# Mutating a helical minibinder against a lipocalin-like protein

The binder covers a stretch of β-sheet and its neighboring loops on a lipocalin-like domain-containing protein from Flavobacteriaceae. On this surface, aromatic and aliphatic side chains lie among charged ones. The structures and binding outcomes described here all come from computation, and none has been measured.

Target sequence: MKKLLYFTFIVLFALTSCNTNNKQNDTQTEPQQATKEYTLEGAWEIDSYINYRGNGIVDTIKSSNEIKQRKMFSKTKVMWSKLRTWDSLDWFGVGDYTFKDGILTEKLDYGSKPLNKRLKISNKWNFNIIISKDKFTQIEVDSLGNYIYAENYIRVD

Starting binder, 65 residues in three helices: MISEEEIERLLAEYAAALDEIEEEFGPVPYVSNSYLYAKELANEGQYEEAREYLEEAERYYRSLQ

Here is the predicted structure of the unmutated complex.
């Protein structure tokens, strides 16, 4: 038996989608340009990941040759692909999205084999979005509105 | 004090466990990010810090069960 497998018994696997009906209750009035609304449309490359550890501690993990991720949005469709060189899994997903009032909602239709297993149980995700012309941050929050982790993207198209 | 070889072995064991979890239950980004962060610490020669971070990530994962 492996020493690190003590956590193989998962009661909830919704780490990425803690069925959060997150209202933007921590909204500060970010000074967006009054004359311009930014769109997710286009292609984006992962720049870094963030884990929020609590107590104000934030861990930032830059992208590298060991992990690459691209996310693409058309007018109504989203797709993303992740390459990780240390494991045997493929990760990609395809679906529909909406973006309104700083909230990205994704409904994924299909993807790689491990994702498809997950989609049989839950296929919707909500994220808080902070966006400018050439960058966006995708934030997962828990049911209390606390930040769990984030993904920072840079526009490539 | 943990050696480079020991932390590399621990990272490999963590990656294998993570692979099994994600294959069965889907993505767990906080935990996979923790693996990446620990690898970065180890690459910088901070072996004890890498080990401690993996332990914190394991505690986080257990708290969700």
């Amino acid at each position: 038996m492996k020493k690190l497998l003590y956590f193989t018994f998962i009661v909830l696997f919704a780490l990425t989608s803690c069925n959060t009906n997150n209202k933007q209750n921590d909204t500060q009035t970010e000074p967006q340009q009054a004359t311009k609304e930014y769109t997710l449309e286009g292609a984006w490359e992962i720049d870094s990941y963030i884990n929020y550890r609590g107590n104000g501690i934030v861990d930032t993990i830059k992208s590298s040759n060991e992990i690459k991720q691209r996310k693409m949005f058309s007018k109504t469709k989203v797709m993303w692909s992740k390459l990780r060189t240390w494991d045997s899994l493929d990760w990609f997903g395809v679906g529909d999205y909406t973006f309104k009032d700083g909230i990205l909602t994704e409904k994924l239709d299909y993807g790689s084999k491990p994702l498809n297993k997950r989609l049989k149980i839950s296929n919707k995700w909500n994220f808080n979005i902070i966006i400018s012309k050439d960058k966006f941050t995708q934030i997962e929050v828990d049911s209390l509105g606390n930040y769990i982790y984030a993904e920072n993207y840079i526009r490539v198209d | 004090m943990i050696s480079e070889e020991e932390i590399e072995r621990l990272l490999a064991e963590y990656a294998a466990a993570l692979d099994e979890i994600e294959e069965e239950f889907g993505p767990v980004p906080y935990v996979s990010n923790s693996y990446l962060y620990a690898k970065e610490l180890a690459n910088e020669g901070q072996y004890e810090e890498a080990r401690e971070y993996l332990e914190e990530a394991e505690r986080y994962y257990r708290s969700l069960q």

In the starting model, binder helix 2 lies across target Y49, N51, I61, I67 and W86, while helix 1 passes target R84, D87, L89 and W91. Helix 3 reaches target R53 and D59. Each step mutates the baseline, meaning the best design so far, and is compared with it.

## Step 1: E40->Q

The binder mutation E40->Q, in helix 2, is predicted to strengthen binding. The glutamate only grazes target T60 and I61, and the glutamine does the same while also brushing K62. Nearby, binder Y37 now rests against target T60, and binder K39 against target E66. A neutral amide may suit this edge better than an acid, although such light contacts explain little. Q40 enters the baseline.

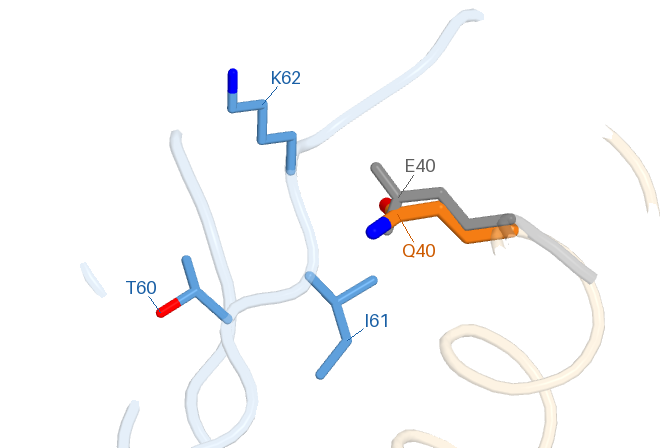
Binder E40->Q beside target T60, I61 and K62, with the old side chain in gray, the new one in orange and target residues in blue. Each close-up shows one of several predicted models, with close polar atoms joined by dashes; only those that persist from model to model count as bonds in the text.

## Step 2: E22->K

With E22->K in helix 1, predicted binding is essentially unchanged. The glutamate forms a salt bridge with target R84, but also sits near the like charge of target D87. Lysine pairs with D87 instead and keeps the contact with target W91, as the binder shifts toward target L115, K117 and R118. One ion pair apparently substitutes for the other. The baseline keeps E22.

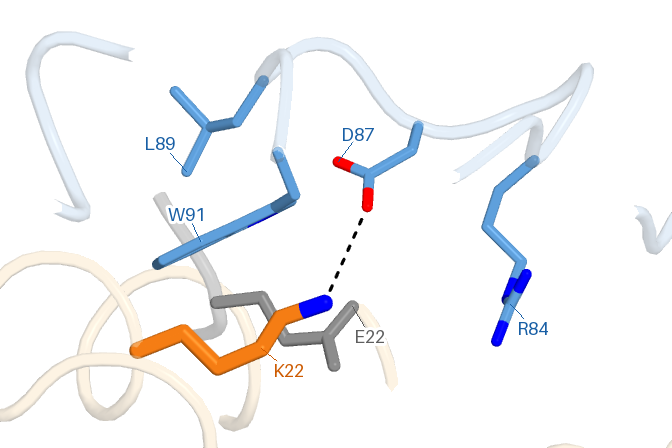
Binder E22->K with target R84, D87, L89 and W91.

## Step 3: E52->R

E52->R in helix 3 is predicted to be tolerated, without a gain. Neither side chain makes a lasting contact with the target, which probably explains why reversing the charge matters so little. The mutation is not kept.

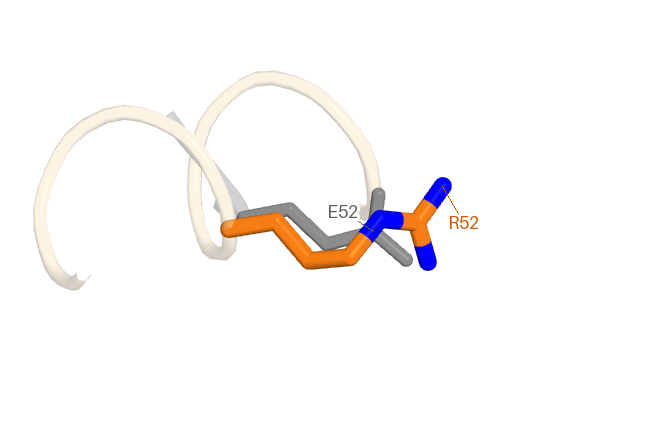
Binder E52->R, with no target residue near enough to show.

## Step 4: E22->I

Placing isoleucine at the same helix 1 site as before, E22->I, is predicted to weaken binding. It lies against target L89 and W91 but cannot replace the salt bridge to R84. The binder shifts, and its K39 loses the salt bridge to target E66. Since glutamate and lysine both serve here, the position seems to favor a long, charged side chain that can pair with R84 or D87. E22 stays.

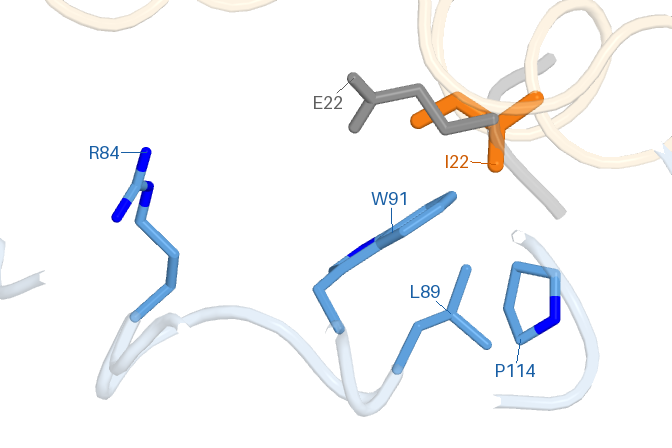
Binder E22->I with target R84, L89, W91 and P114.

## Step 5: P29->I and L36->R

Together, P29->I and L36->R in helix 2 are predicted to be severely damaging. In the baseline, P29 rests on target Y149, and L36 fills a hydrophobic patch formed by target Y49, I61, I67 and W86. The variant has no reliable docked arrangement, so its contacts cannot be read. Forcing a charge into that patch is a plausible cause, but losing the proline could also matter. Both mutations are dropped.

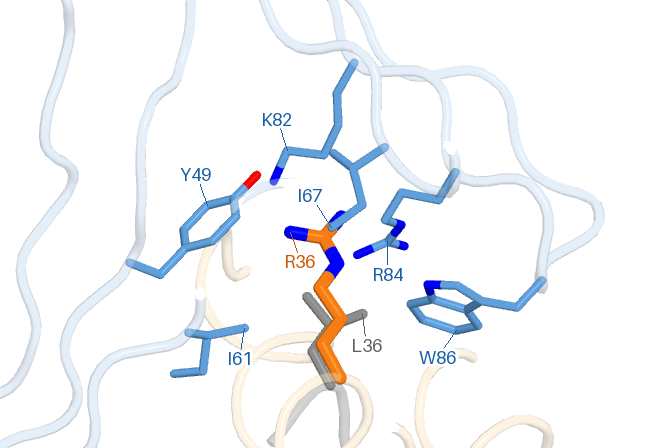
Binder L36->R, with the variant laid onto the earlier design's pose, among target Y49, I61, I67, K82, R84 and W86.

## Step 6: E22->F and L36->P

Predicted binding is sharply reduced by E22->F in helix 1 combined with L36->P in helix 2. Again the model cannot place the binder with confidence. Phenylalanine cannot form the salt bridge to target R84, while proline removes the leucine's hydrophobic reach and is likely to distort the helix. Either could contribute, and neither is retained.

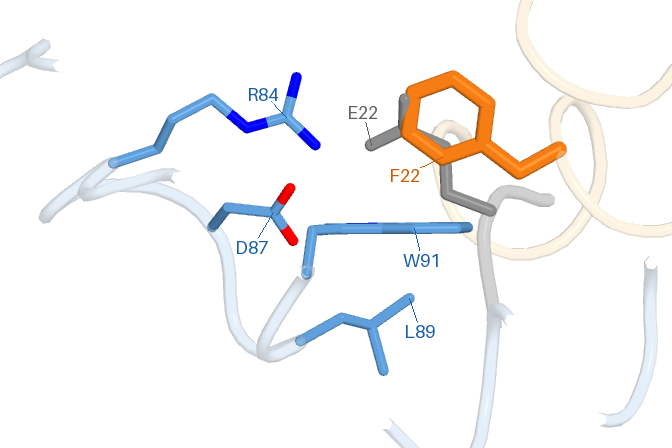
Binder E22->F with target R84, D87, L89 and W91.

## Step 7: E23->H

E23->H in helix 1 leaves predicted binding about where it is. Histidine leans on target L89 just as glutamate does, suggesting that this contact does not depend on a negative charge. The baseline keeps E23.

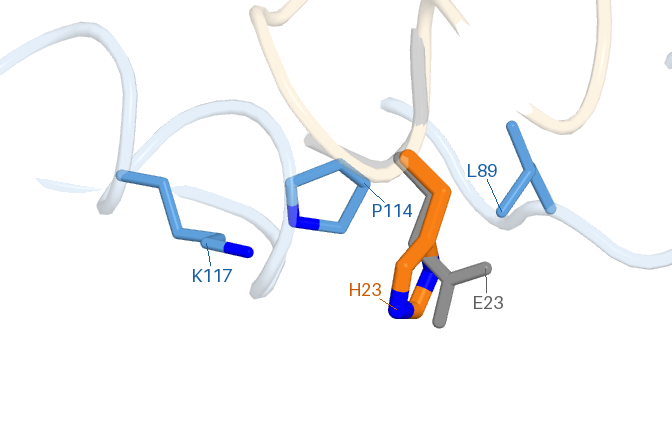
Binder E23->H near target L89, P114 and K117.

## Step 8: Y35->W

The helix 2 mutation Y35->W is predicted to be neutral. Both aromatic rings lie against target W86. Binder L36 picks up a contact with target E66, while binder K39 loses its packing and salt bridge there. The larger ring brings no evident net benefit, and Y35 remains.

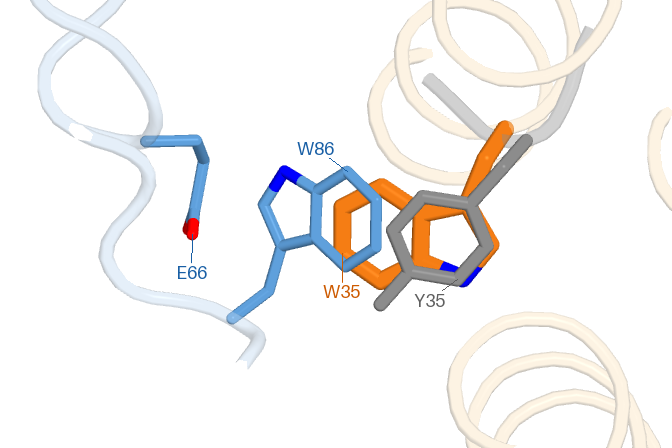
Binder Y35->W with target E66 and W86.

## Step 9: S32->Q

S32->Q in helix 2 is predicted to strengthen binding greatly. Serine scarcely reaches target R84, whereas glutamine hydrogen-bonds to both K82 and R84 and lies against W86. Binder D19 also gains a salt bridge to R84 and a hydrogen bond to W86.

The likely explanation is reach combined with suitable chemistry. The longer side chain spans the gap and presents an amide oxygen to two basic groups, perhaps also steadying R84 for its other partners. Q32 joins Q40 in the baseline.

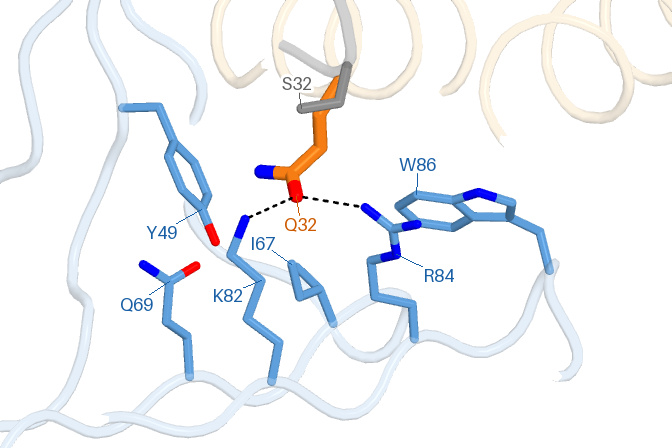
Binder S32->Q among target Y49, I67, Q69, K82, R84 and W86.

## Step 10: K39->R

Predicted binding is unchanged by K39->R in helix 2. Arginine lies against target E66 as lysine does and carries the same charge, so the two appear interchangeable beside this acid. K39 is kept.

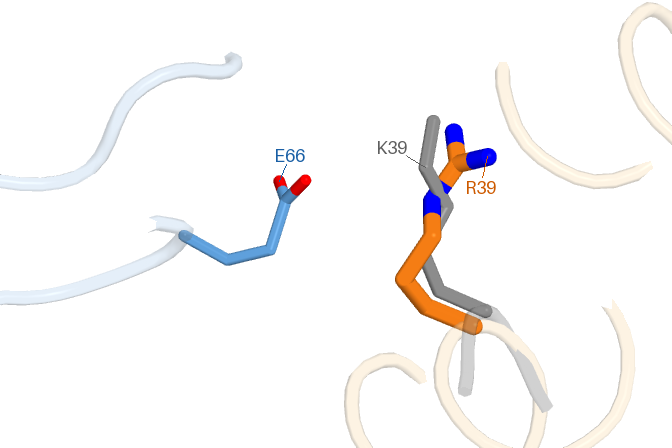
Binder K39->R beside target E66.

## Step 11: Q65->W

At the binder's C-terminus, Q65->W is predicted to be tolerated but no better. Glutamine has no persistent target contact, and tryptophan only skims target L5. The pose shifts, and binder Y60 loses its contacts with target R53 and G54. A large ring seems to add little without a surface to settle into, and the baseline stands.

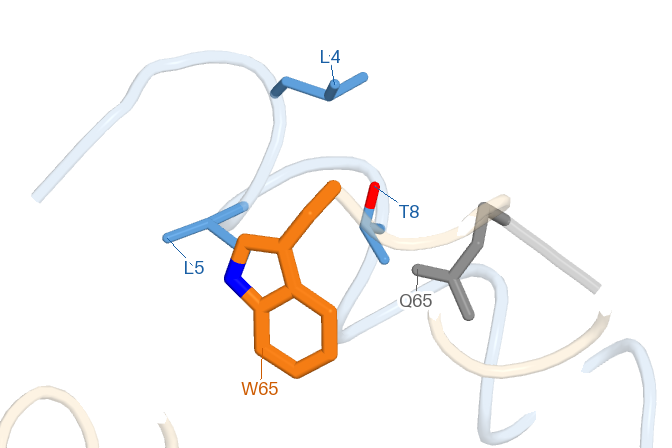
Binder Q65->W, with the old binder laid onto the new pose, near target L4, L5 and T8.

## Step 12: D19->R and N33->M

The pairing of D19->R in helix 1 with N33->M in helix 2 is predicted to weaken binding substantially. D19 has a salt bridge to target R84 and a hydrogen bond to W86, and arginine gives up both to rest on L89. N33 hydrogen-bonds to target N51, whereas methionine makes only packing contacts, with target Y49, I61 and Y149.

The binder shifts, and its A15 and L18 come away from target W86. Polar anchors are lost on two helices at once, so this step cannot apportion the cost. Both mutations are discarded.

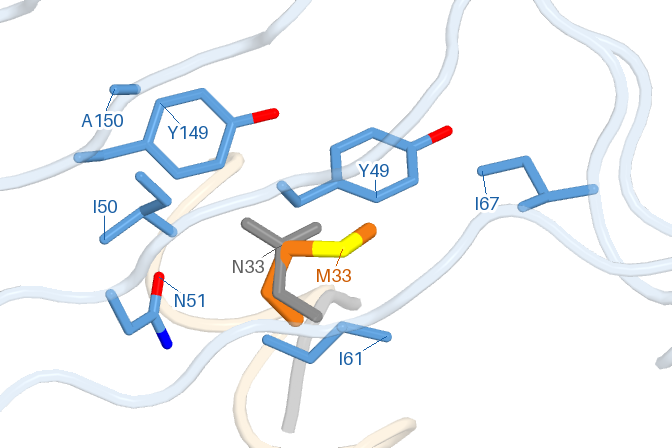
Binder N33->M among target Y49, I50, N51, I61, I67, Y149 and A150.

## Step 13: Y37->L and E58->D

Y37->L in helix 2, made with E58->D in helix 3, is predicted to be advantageous. The tyrosine lies on target T60 and I61, and the leucine on D59 and I61. Position 58 has no stable target contact with either acid. Binder N33 now reaches target I61 and binder E56 meets target R53, although D19 loses its hydrogen bond to target W86.

A compact aliphatic side chain may let helix 2 settle more closely around I61, but neither mutation is tested alone. Both enter the baseline.

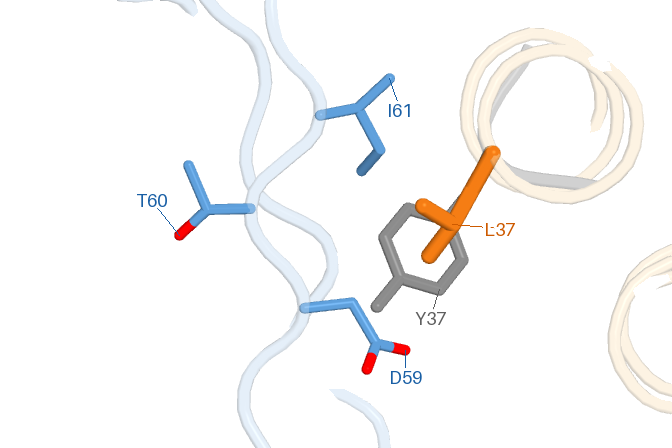
Binder Y37->L with target D59, T60 and I61.

## Step 14: D19->K

With D19->K in helix 1, predicted binding holds steady. Lysine turns to target L89, giving up the salt bridge to R84 but also ending the aspartate's like-charge encounter with target D87. These effects may cancel. That a positive charge is tolerated here casts suspicion on N33->M in step 12, though the side chain and baseline both differ. D19 remains.

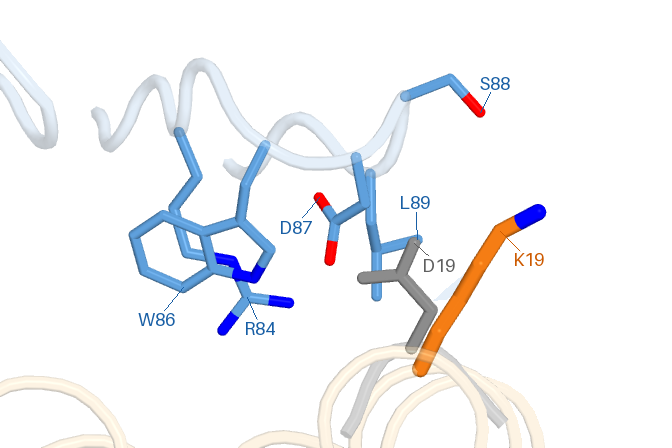
Binder D19->K with target R84, W86, D87, S88 and L89.

## Step 15: E48->D

Shortening an acid in helix 3, E48->D, is predicted to have no appreciable effect on binding. Neither residue engages the target consistently. Binder A15 loses contact with target W86, at no apparent cost, and the mutation is set aside.

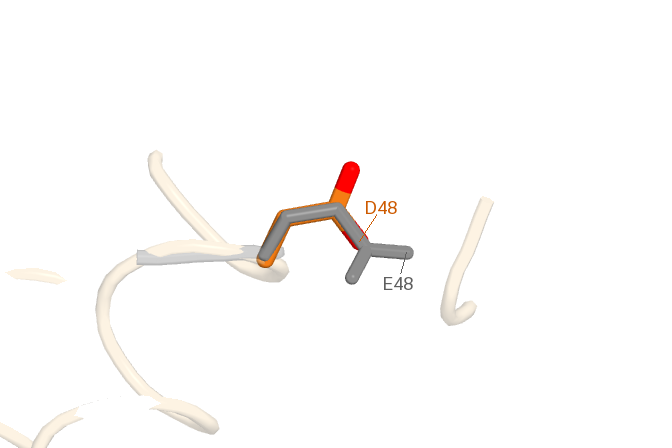
Binder E48->D, with no target residue within drawing distance.

## Step 16: E4->K

The charge reversal E4->K, early in helix 1, is predicted to be tolerated. As at position 52, neither side chain has a regular partner on the target. With nothing gained, E4 stays.

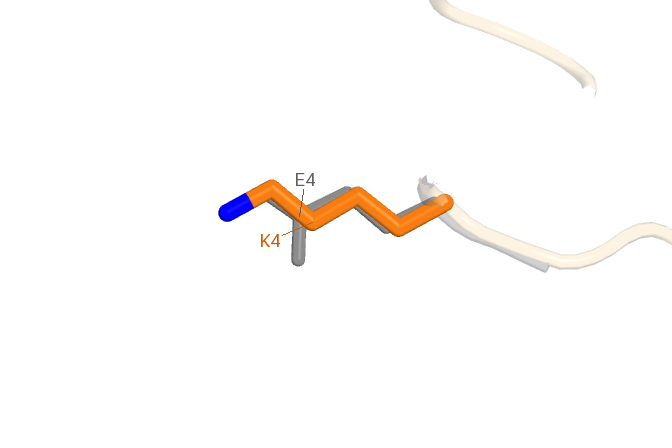
Binder E4->K, with the old binder laid onto the new pose and no target residue close enough to show.

## Step 17: F25->Q and E52->R

Predicted binding is much the same with F25->Q in helix 1 and E52->R in helix 3. F25 barely meets target R118, while Q25 forms a hydrogen bond to it through the backbone. Position 52 still lacks a lasting target contact. In the shifted pose, binder P27 gains target L115 and Q32 regains target W86, but K39 loses its salt bridge to target E66. The exchanges seem to balance, and neither mutation is carried forward.

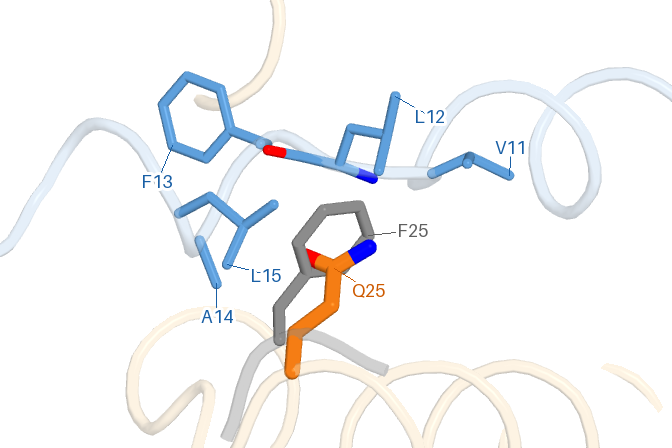
Binder F25->Q, with the old binder laid onto the new pose, near target V11, L12, F13, A14 and L15.

## Step 18: L18->F and E55->D

L18->F in helix 1 and E55->D in helix 3 are together predicted to leave binding unchanged. Leucine touches target W86, and phenylalanine extends that contact to R84 and D87. Position 55 stays clear of the interface. Binder E22 gains a hydrogen bond to target W91, but binder L36 loses W86, so the extra bulk may simply redistribute the packing. The baseline is retained.

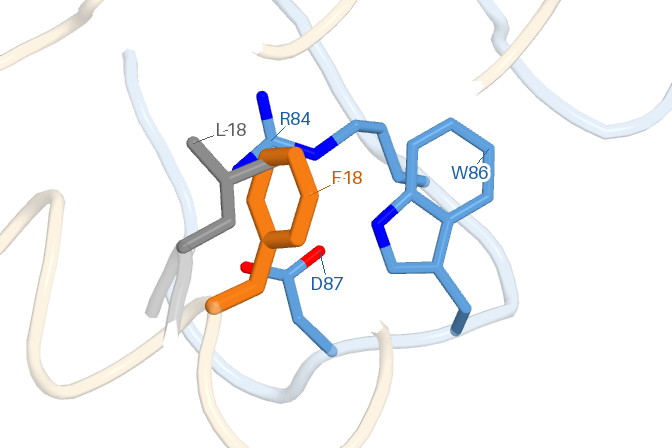
Binder L18->F with target R84, W86 and D87.

## Step 19: I7->F

I7->F in helix 1 is predicted to weaken binding. Neither residue makes a sustained target contact. Elsewhere, binder S34 gains a hydrogen bond to target N51 and binder N33 loses target I61, which does not readily explain the result. The larger ring might disturb the binder's own helical packing. I7 is kept.

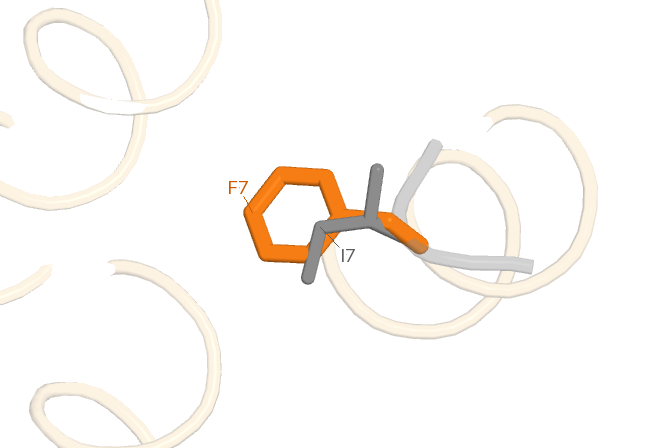
Binder I7->F, with the old binder laid onto the new pose and no target residue near enough to draw.

## The resulting design

The best design overall is the baseline from step 13, carrying S32->Q, Y37->L, E40->Q and E58->D. Its predicted binding is greatly improved over the start, and its interface is modelled with confidence.

Final binder sequence: MISEEEIERLLAEYAAALDEIEEEFGPVPYVQNSYLLAKQLANEGQYEEAREYLEEADRYYRSLQ

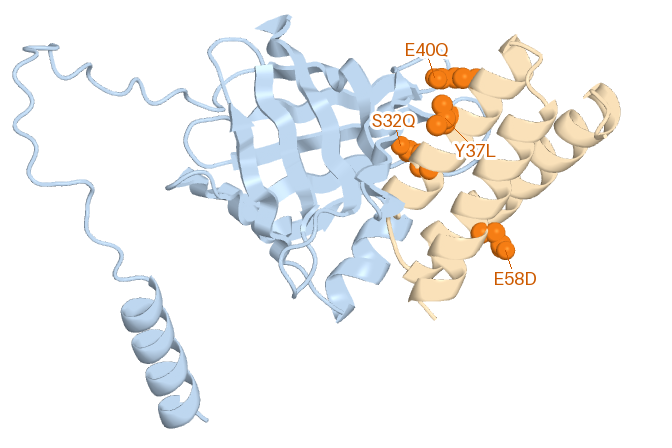
The whole final complex, with the target in pale blue, the binder in pale orange and the side chains that differ from the start as orange spheres.

## What this target wants from a binder

The predictions favor an interface carried by helix 2. The clearest preference is at binder position 32, for a polar side chain long enough to hydrogen-bond to target K82 and R84, as glutamine does. Glutamine is also favored over glutamate at 40, where in the final model it hydrogen-bonds to the backbone of target K62.

Around these, the favored design pairs binder N33 with target N51, sets L36 into the patch of target Y49, I67 and W86, and places L37 against target I61. Support for these choices comes from contacts and double mutations, so it is less direct. Binder P29 and Y30 cover target Y149 and I148. Either tyrosine or tryptophan at 35 suits target W86, and either lysine or arginine at 39 suits target E66.

On helix 1, the predictions favor a charged residue at 22 that can pair with target R84 or D87, while position 19 accepts aspartate or lysine. They argue against isoleucine at 22 and phenylalanine at 7, and against the combinations that put arginine or proline at 36 or methionine at 33. Changing charges away from the interface, or adding aromatic bulk at its margins, brings no predicted gain.